The target was the carboxypeptidase regulatory-like domain-containing protein.

Target sequence: MRFQIALQLALLAALTSLGCGGSGPTLAPVTGKVLLDGKPLATGQVLTQPTAGRGANGSIQSDGTFTLSSGREPGAMVGTHQVAVVAYEGSGSTSPEAPQGKLLVPQRYTSTENSGLTIEVSSGENTPTLELTSAK

Starting nanobody, numbered sequentially along the chain: QVQLQESGGGLVQAGGSLRLSCAASGTYIFFPYMGWYRQAPGKERELVAGINILGGTNYADSVKSRFTISRDNAKNTVYLQMNSLKPEDTAVYYCAASKGADRNPDYWGQGTQVTVSS

This is the structural model for those sequences.
Amino acid sequence: MRFQIALQLALLAALTSLGCGGSGPTLAPVTGKVLLDGKPLATGQVLTQPTAGRGANGSIQSDGTFTLSSGREPGAMVGTHQVAVVAYEGSGSTSPEAPQGKLLVPQRYTSTENSGLTIEVSSGENTPTLELTSAK
Amino acid sequence: QVQLQESGGGLVQAGGSLRLSCAASGTYIFFPYMGWYRQAPGKERELVAGINILGGTNYADSVKSRFTISRDNAKNTVYLQMNSLKPEDTAVYYCAASKGADRNPDYWGQGTQVTVSS
């Protein structure tokens, strides 16, 4: 009874994967962490851009963790991604007229082209750590 | 490959409202900073409003409290709600986007005309 239910759930999961249209690029789960000077960065966005195709992004949680999505789909394209990290002061403000806060990371990290940060996304699970420094 | 497409411009009476939209198309790319600029005849292009990817905003003094910038990161789209329009708001409005957090735009739209009549 439990075995037959588990097989049906597995078949449904496989069928939903087959329903995705077939020819799209392979996405893999990415759940990482951002450190600034060895301490978790408690806010911001991670942005990624592969050599070709769709980039990914994820919000940085208060413990420094992030999970990447490519548009609506979880995960990031397999391959090498250039990475940017953008974080601003602005805790708690949701006003449409709120002032833009100051950068919490050096400006170089805010562009995938200038950051020097990369993630190698492999098939399977990916748990990268991005180590930023305020020096330099 | 990146194209910024503005919409929502037009003719409106003083005191009226317009909502501008700007969507990025071509290659999916994230912009840490997006903004609206305007240029009236014979004047320099000026920043109207900017917004970072986390929702933090900045405004020109002349539009503060009347205009509201917002963005939808999932659609890579930025909006400008313009209320209490005045004839001096008449200009071509340009969407702009940056590849980094600086306010030096890397991409520009073609512009949309906003005309405010008395």
């Amino acid at each position: 009874m439990r075995f037959q239910i588990a097989l049906q759930l597995a078949l449904l999961a496989a069928l939903t994967s087959l329903g995705c249209g077939g020819s799209g690029p392979t996405l893999a789960p990415v759940t990482g962490k951002v450190l600034l000077d060895g301490k978790p960065l408690a806010t911001g966005q991670v942005l990624t851009q592969p050599t070709a195709g769709r980039g990914a992004n994820g919000s940085i949680q208060s413990d420094g963790t992030f999970t990447l999505s490519s548009g609506r789909e979880p995960g990031a394209m397999v391959g090498t991604h250039q990475v940017a990290v953008v974080a601003y002061e602005g805790s708690g403000s949701t006003s449409p007229e709120a002032p833009q806060g100051k950068l919490l990371v050096p400006q170089r990290y805010t562009s995938t082209e200038n950051s020097g940060l990369t993630i190698e996304v492999s098939s399977g699970e990916n748990t990268p750590t991005l180590e930023l420094t305020s020096a330099k | 490959q990146v194209q910024l497409q503005e919409s929502g411009g037009g003719l409106v009476q003083a005191g009226g409202s317009l909502r501008l939209s700007c969507a990025a198309s071509g290659t999916y790319i994230f912009f840490p900073y997006m903004g609206w600029y305007r240029q009236a005849p014979g004047k320099e292009r000026e920043l109207v409003a900017g917004i970072n990817i986390l929702g933090g905003t900045n405004y020109a003094d002349s539009v503060k409290s009347r205009f509201t910038i917002s963005r939808d990161n999932a659609k890579n789209t930025v909006y400008l709600q313009m209320n209490s329009l005045k004839p001096e708001d008449t200009a071509v409005y340009y969407c702009a986007a940056s590849k980094g957090a600086d306010r030096n735009p890397d991409y520009w739209g073609q512009g949309t005309q906003v005309t405010v009549s008395s």

All structures and effects on binding described here were computed, and none was tested by experiment.

## Variant 1

The first variant combined Asn58→Asp + Asp102→Gly. In the binder, Asn58 of CDR2 had no stable target contact, while Asp102 of CDR3 hydrogen-bonded to target Gln107. The pair was predicted to be advantageous and became the template, the design on which further replacements were made. Asp58 found no steady partner, Gly102 only grazed Gln107, and binder Leu54 gained contact with target Ser91. These contacts did not reveal which replacement helped.

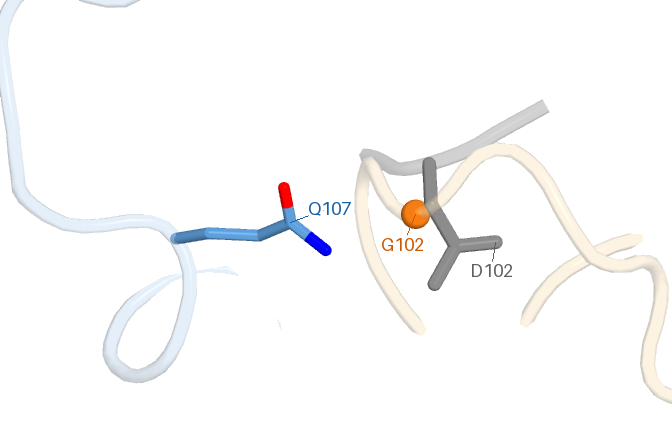
Asp102→Gly beside target Gln107, with the old side chain in gray, the new residue in orange and the target in blue. The close-ups each come from a single predicted structure, whose polar contacts are dashed; some don't hold up in repeat predictions, and the text doesn't count them.

## Variant 2

Gly102→Ala added a methyl group where CDR3 brushed target Gln107. This was predicted to be severely damaging, and the template was kept. No reliable binding pose emerged. The loop may have benefited from glycine's backbone freedom, but size alone was a poor explanation, since the starting design had accommodated aspartate.

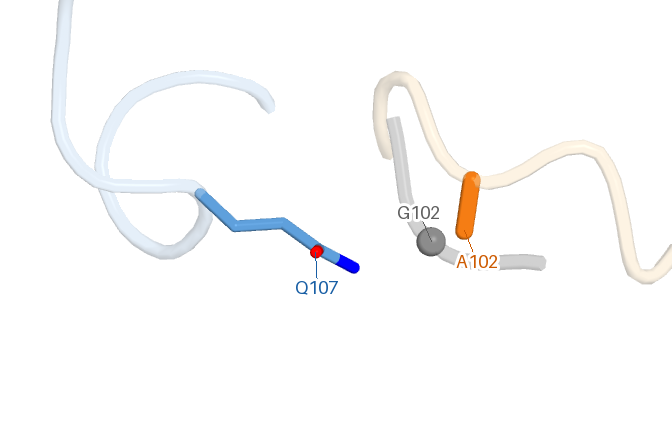
Gly102→Ala beside target Gln107.

## Variant 3

Gly56→Tyr + Tyr59→Arg altered two CDR2 positions, the first lightly touching target Gln100 and the second lacking a steady partner. The combination was predicted to be damaging and was set aside. Tyr56 rested against Gln100, and Arg59 formed a salt bridge with target Glu97. Other contacts appeared, including a salt bridge from binder Asp72 to target Arg72, but binder Leu54 lost target Ser91. Rearranging the loop may have cost more than the added contacts returned.

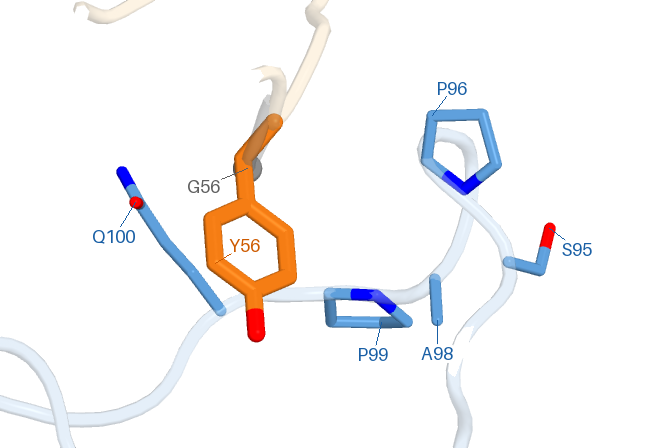
Gly56→Tyr with target Pro96, Ala98, Pro99 and Gln100.

## Variant 4

Next came Leu54→Val + Ala101→Val. Leu54 in CDR2 lay against target Gly44, Gln45 and Ser91, while Ala101 in CDR3 touched target Leu103 and Thr110 and hydrogen-bonded to the latter through its backbone. The predicted effect was strongly damaging. The binder could not be placed with confidence. Valine branches close to the backbone and might have fitted poorly at either site.

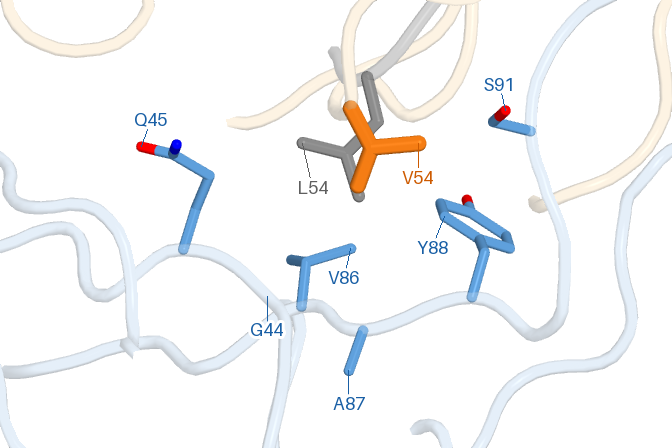
Leu54→Val with target Gly44, Gln45 and Ser91.

## Variant 5

Phe30→Trp + Asn52→Tyr enlarged two side chains. Phe30 in CDR1 covered target Leu47, Gly55, Ala56 and Asn57, and Asn52 in CDR2 touched target Tyr88 and hydrogen-bonded to target Gln100. Together they were predicted to be highly damaging. Modeling gave no dependable pose, perhaps because one or both new rings crowded a closely fitted site.

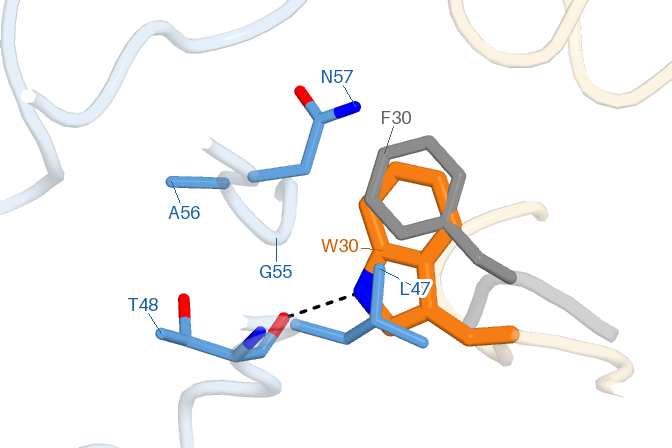
Phe30→Trp with target Leu47, Gly55, Ala56 and Asn57.

## Variant 6

Thr57→Ser + Tyr59→Asn shortened two CDR2 residues. Thr57 shared a backbone hydrogen bond with target Gln100, whereas Tyr59 had no lasting contact. This variant was predicted to be damaging. Ser57 merely skimmed the target loop between Ser95 and Gln100, and Asn59 brushed target Pro96. Threonine's branching favors an extended backbone, so its removal may explain the lost bond.

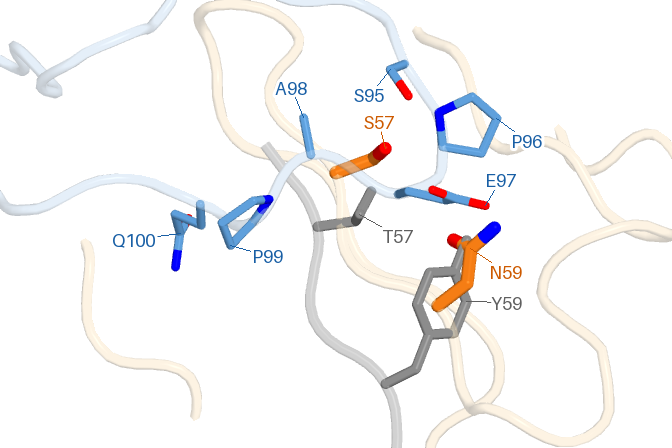
Thr57→Ser + Tyr59→Asn along target Ser95 to Gln100.

## Variant 7

In Pro32→Ile + Tyr59→Pro, a CDR1 proline resting on target Val86 was removed, and another was placed at a CDR2 position without steady contact. The exchange was predicted to be severely damaging. No convincing complex was obtained. Proline restricts the backbone, so either replacement could have reshaped a binding loop.

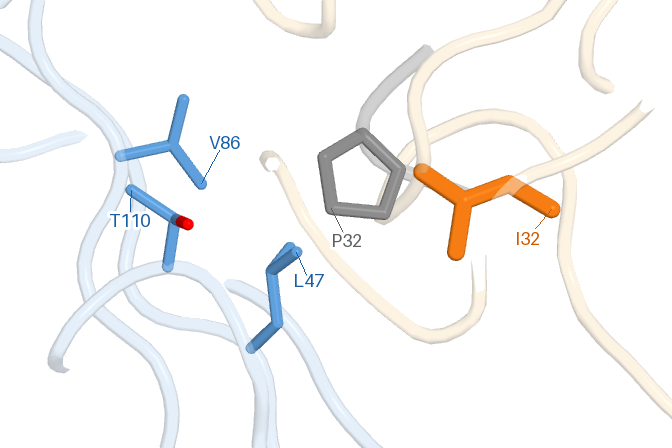
Pro32→Ile, overlaid on the template's pose, with target Leu47, Val86 and Thr110.

## Variant 8

Tyr59→Lys changed only the CDR2 tyrosine that lacked a stable partner. It was predicted to be advantageous, and this variant became the template. Lys59 formed a salt bridge with target Glu97, suggesting that a long, positively charged side chain suited this acidic spot. Arginine had made the same bridge in variant 3, where the accompanying Tyr56 may have masked a benefit.

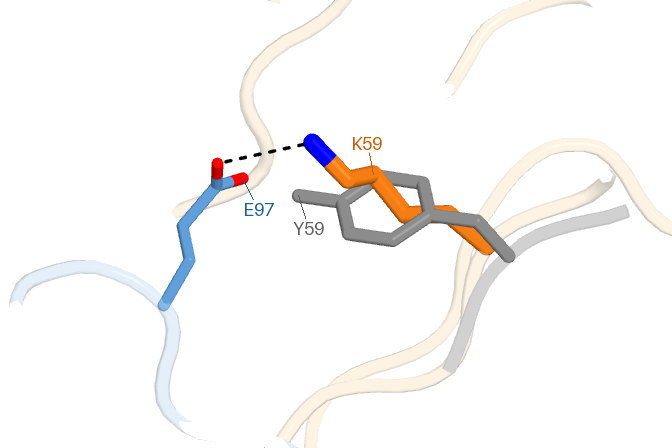
Tyr59→Lys beside target Glu97.

## Variant 9

Phe30→Arg + Gly56→Trp replaced the CDR1 ring lying on target Leu47 and Gly55 to Asn57, and the CDR2 glycine grazing target Ala98, Pro99 and Gln100. The result was predicted to be highly damaging. No pose could be trusted. A charge on a largely nonpolar patch and bulk beside the target loop were both plausible causes.

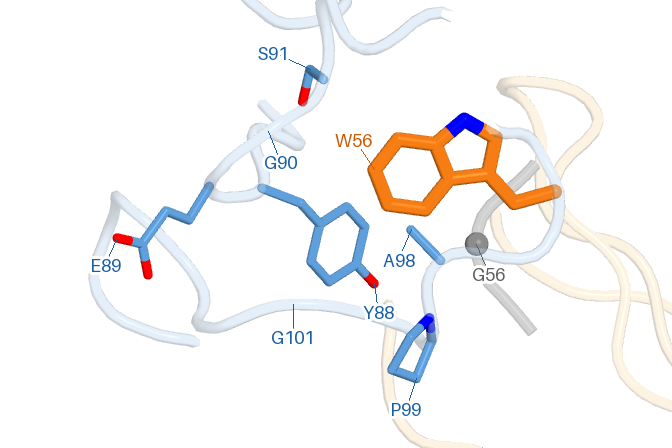
Gly56→Trp with target Tyr88 to Ser91, Ala98 and Pro99.

## Variant 10

Gly56→Arg alone altered the same glycine next to target Ala98 to Gln100. It was predicted to be strongly damaging. Arg56 touched target Gly90, Pro99 and Gln100 and hydrogen-bonded to the Gly90 backbone, but binder Thr57 lost hydrogen bonds to target Glu97, Ala98 and Gln100. A large side chain here probably prevented the close approach that its neighbor needed.

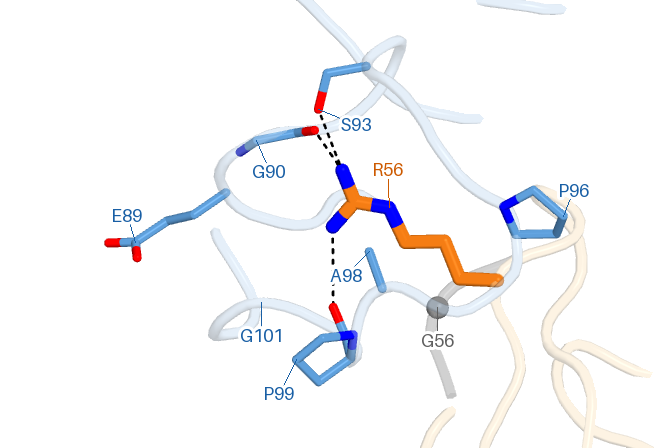
Gly56→Arg with target Glu89, Gly90, Ala98 and Pro99.

## Variant 11

Phe30→Leu + Gly102→Ala changed the CDR1 ring spanning target Leu47 and Gly55 to Asn57, and the CDR3 glycine near target Gln107. Modeling predicted a severely damaging effect. The binder shifted, Leu30 retained only Leu47, and Ala102 had no steady contact. Leucine apparently covered less surface than the flat ring, although Ala102 alone had already been very unfavorable.

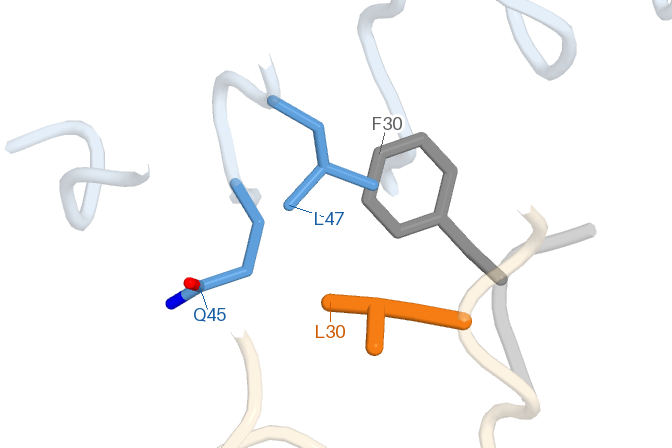
Phe30→Leu with target Gln45 and Leu47, the template overlaid on the variant's pose.

## Variant 12

Thr57→His replaced a CDR2 residue that hydrogen-bonded to the target backbone through both its side chain (to Glu97 and Ala98) and its main chain (to Ala98 and Gln100). The replacement was predicted to be highly damaging. His57 kept the main-chain bonds, bonded to target Pro96 and Ala98, and lay against Pro96 to Ala98, while binder framework residue Thr68 lost target Glu97. These modest changes did not explain so large a penalty.

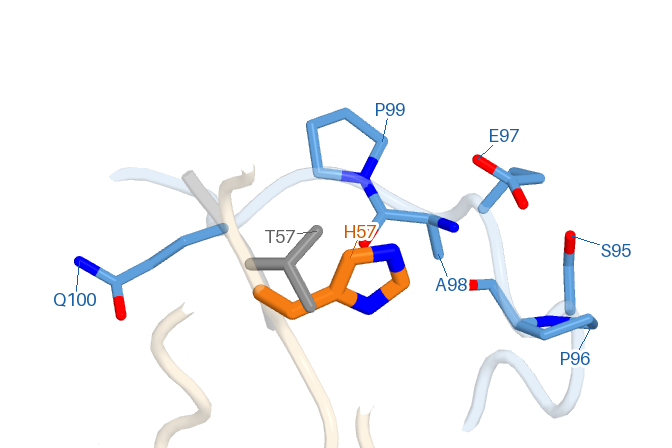
Thr57→His along target Ser95 to Gln100.

## Variant 13

Gly56→Arg + Thr57→Ser altered adjacent CDR2 residues, one brushing and the other hydrogen-bonding to the target stretch from Glu97 to Gln100. The pair was predicted to be strongly damaging. Arg56 bonded to the backbones of target Glu89, Gly90 and Gln100, but Ser57 paired with target Pro96 instead of threonine's partners. The new bonds seemingly could not substitute for the original backbone alignment.

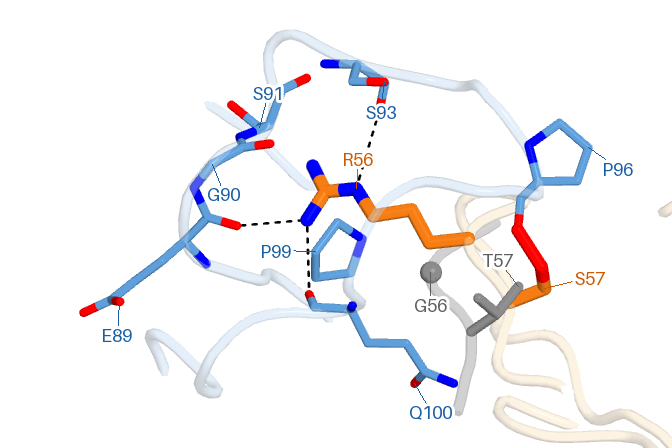
Gly56→Arg + Thr57→Ser with target Glu89, Gly90, Pro96 and Gln100.

## Variant 14

Leu54→Tyr changed the CDR2 residue nestled against target Gly44, Gln45, Ala87 and Ser91. Its predicted effect was severely damaging. The model found no reliable pose. Together with variant 4, this suggested a site suited to leucine's shape, with little room for a long, rigid ring.

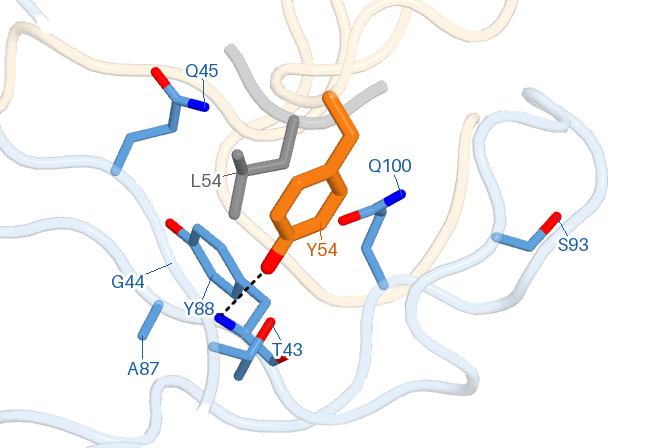
Leu54→Tyr with target Gly44, Gln45, Ala87 and Tyr88.

## Variant 15

Phe30→Val + Thr57→Ser trimmed the CDR1 ring on the target's Leu47 patch and the CDR2 threonine bonded to target Glu97, Ala98 and Gln100. This was predicted to be highly damaging. The binder's placement became uncertain, possibly because two separate anchors had been weakened at once.

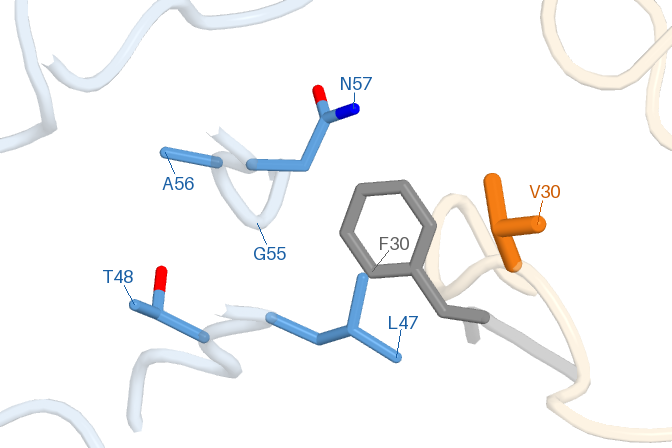
Phe30→Val, overlaid on the template's pose, with target Leu47 and Gly55 to Asn57.

## Variant 16

Phe30→Met + Thr57→Pro involved the same two residues, facing the target's Leu47 patch and Glu97 to Gln100 stretch. The combination was predicted to be strongly damaging. Met30 touched only target Asn57, and Pro57 leaned on target Pro96 without hydrogen bonds. Proline lacks both a hydroxyl and a backbone NH, which likely compounded the loss of aromatic packing.

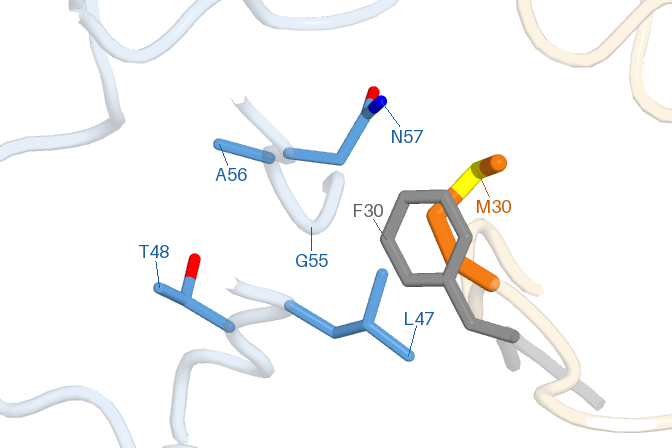
Phe30→Met with target Leu47 and Gly55 to Asn57.

## Variant 17

Tyr28→Ala removed a CDR1 ring that lay against target Gly53 and Arg54. The replacement was predicted to be damaging. Ala28 still touched Arg54 but no longer reached Gly53, suggesting that the broad ring supplied useful packing.

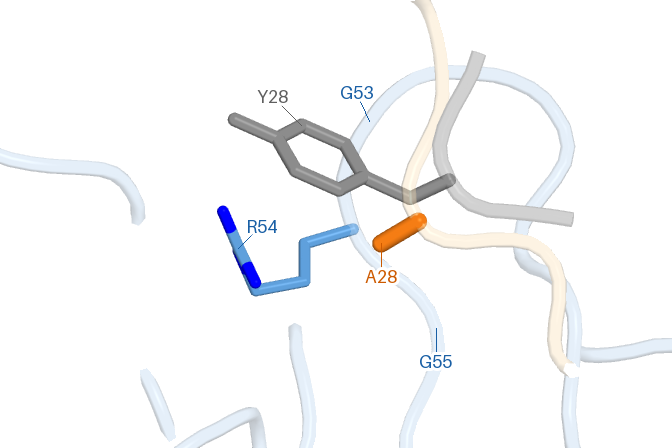
Tyr28→Ala with target Gly53, Arg54 and Gly55.

## Variant 18

Ile53→Thr + Gly56→Phe changed a CDR2 isoleucine seated on target Leu47 and Val86, and the glycine skimming target Ala98 to Gln100. The variant was predicted to be severely damaging. No credible pose resulted. Threonine may have weakened a hydrophobic contact, and phenylalanine may have crowded the target loop, but the effects were not separated.

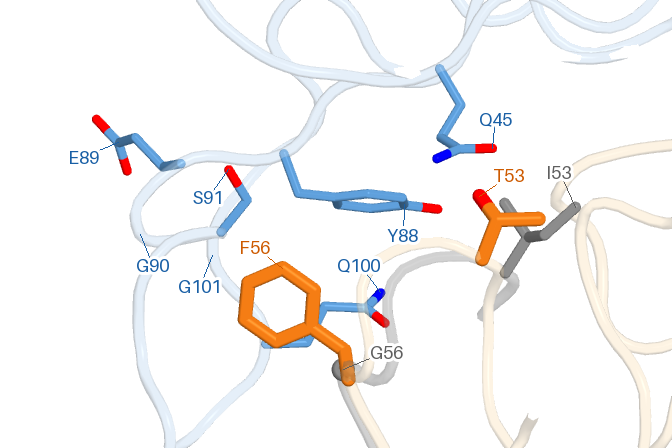
Ile53→Thr + Gly56→Phe with target Gln45, Tyr88 to Ser91 and Gln100.

## The resulting design

The best design was variant 8, carrying Asn58→Asp + Tyr59→Lys + Asp102→Gly. Together these replacements were predicted to be highly advantageous relative to the starting nanobody, although confidence in the modeled interface was only moderate.

Final sequence: QVQLQESGGGLVQAGGSLRLSCAASGTYIFFPYMGWYRQAPGKERELVAGINILGGTDKADSVKSRFTISRDNAKNTVYLQMNSLKPEDTAVYYCAASKGAGRNPDYWGQGTQVTVSS

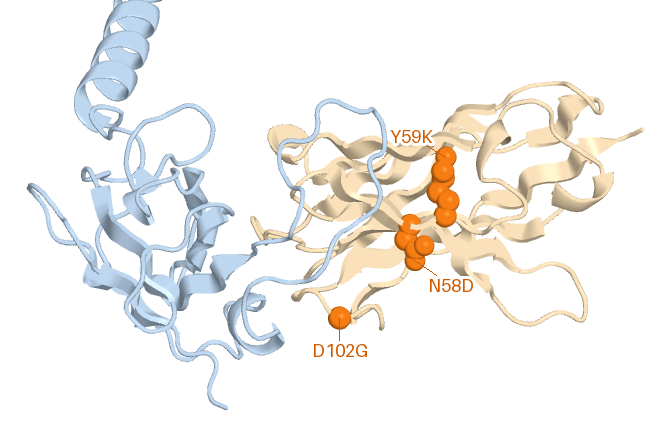
The final complex, with the target in pale blue, the binder in pale orange and side chains that differ from the start as orange spheres.

The predictions favored a binder with a closely fitted hydrophobic center: aromatic Phe30 across target Leu47 and Gly55 to Asn57, Pro32 and Ile53 on target Val86, and Leu54 beside target Gly44 and Gln45. Around it, binder Tyr28 covered target Gly53 and Arg54, polar Asn52 bonded to target Gln100, and small Ala101 met target Leu103 and Thr110. Several of these positions were changed only in pairs, so their individual requirements remained uncertain.

Along the target's Glu97 to Gln100 stretch, the models preferred glycine at binder position 56 for close approach, threonine at 57 for backbone hydrogen bonds, and lysine at 59 for a salt bridge to Glu97. Binder Lys99, never varied, supplied another bridge to target Glu113, and Asp58 and Gly102 were favored as a pair. The predictions argued against bulk at 54 or 56, alanine at 102, removing the rings at 28 and 30, and gaining contacts at the expense of Thr57's hydrogen bonds.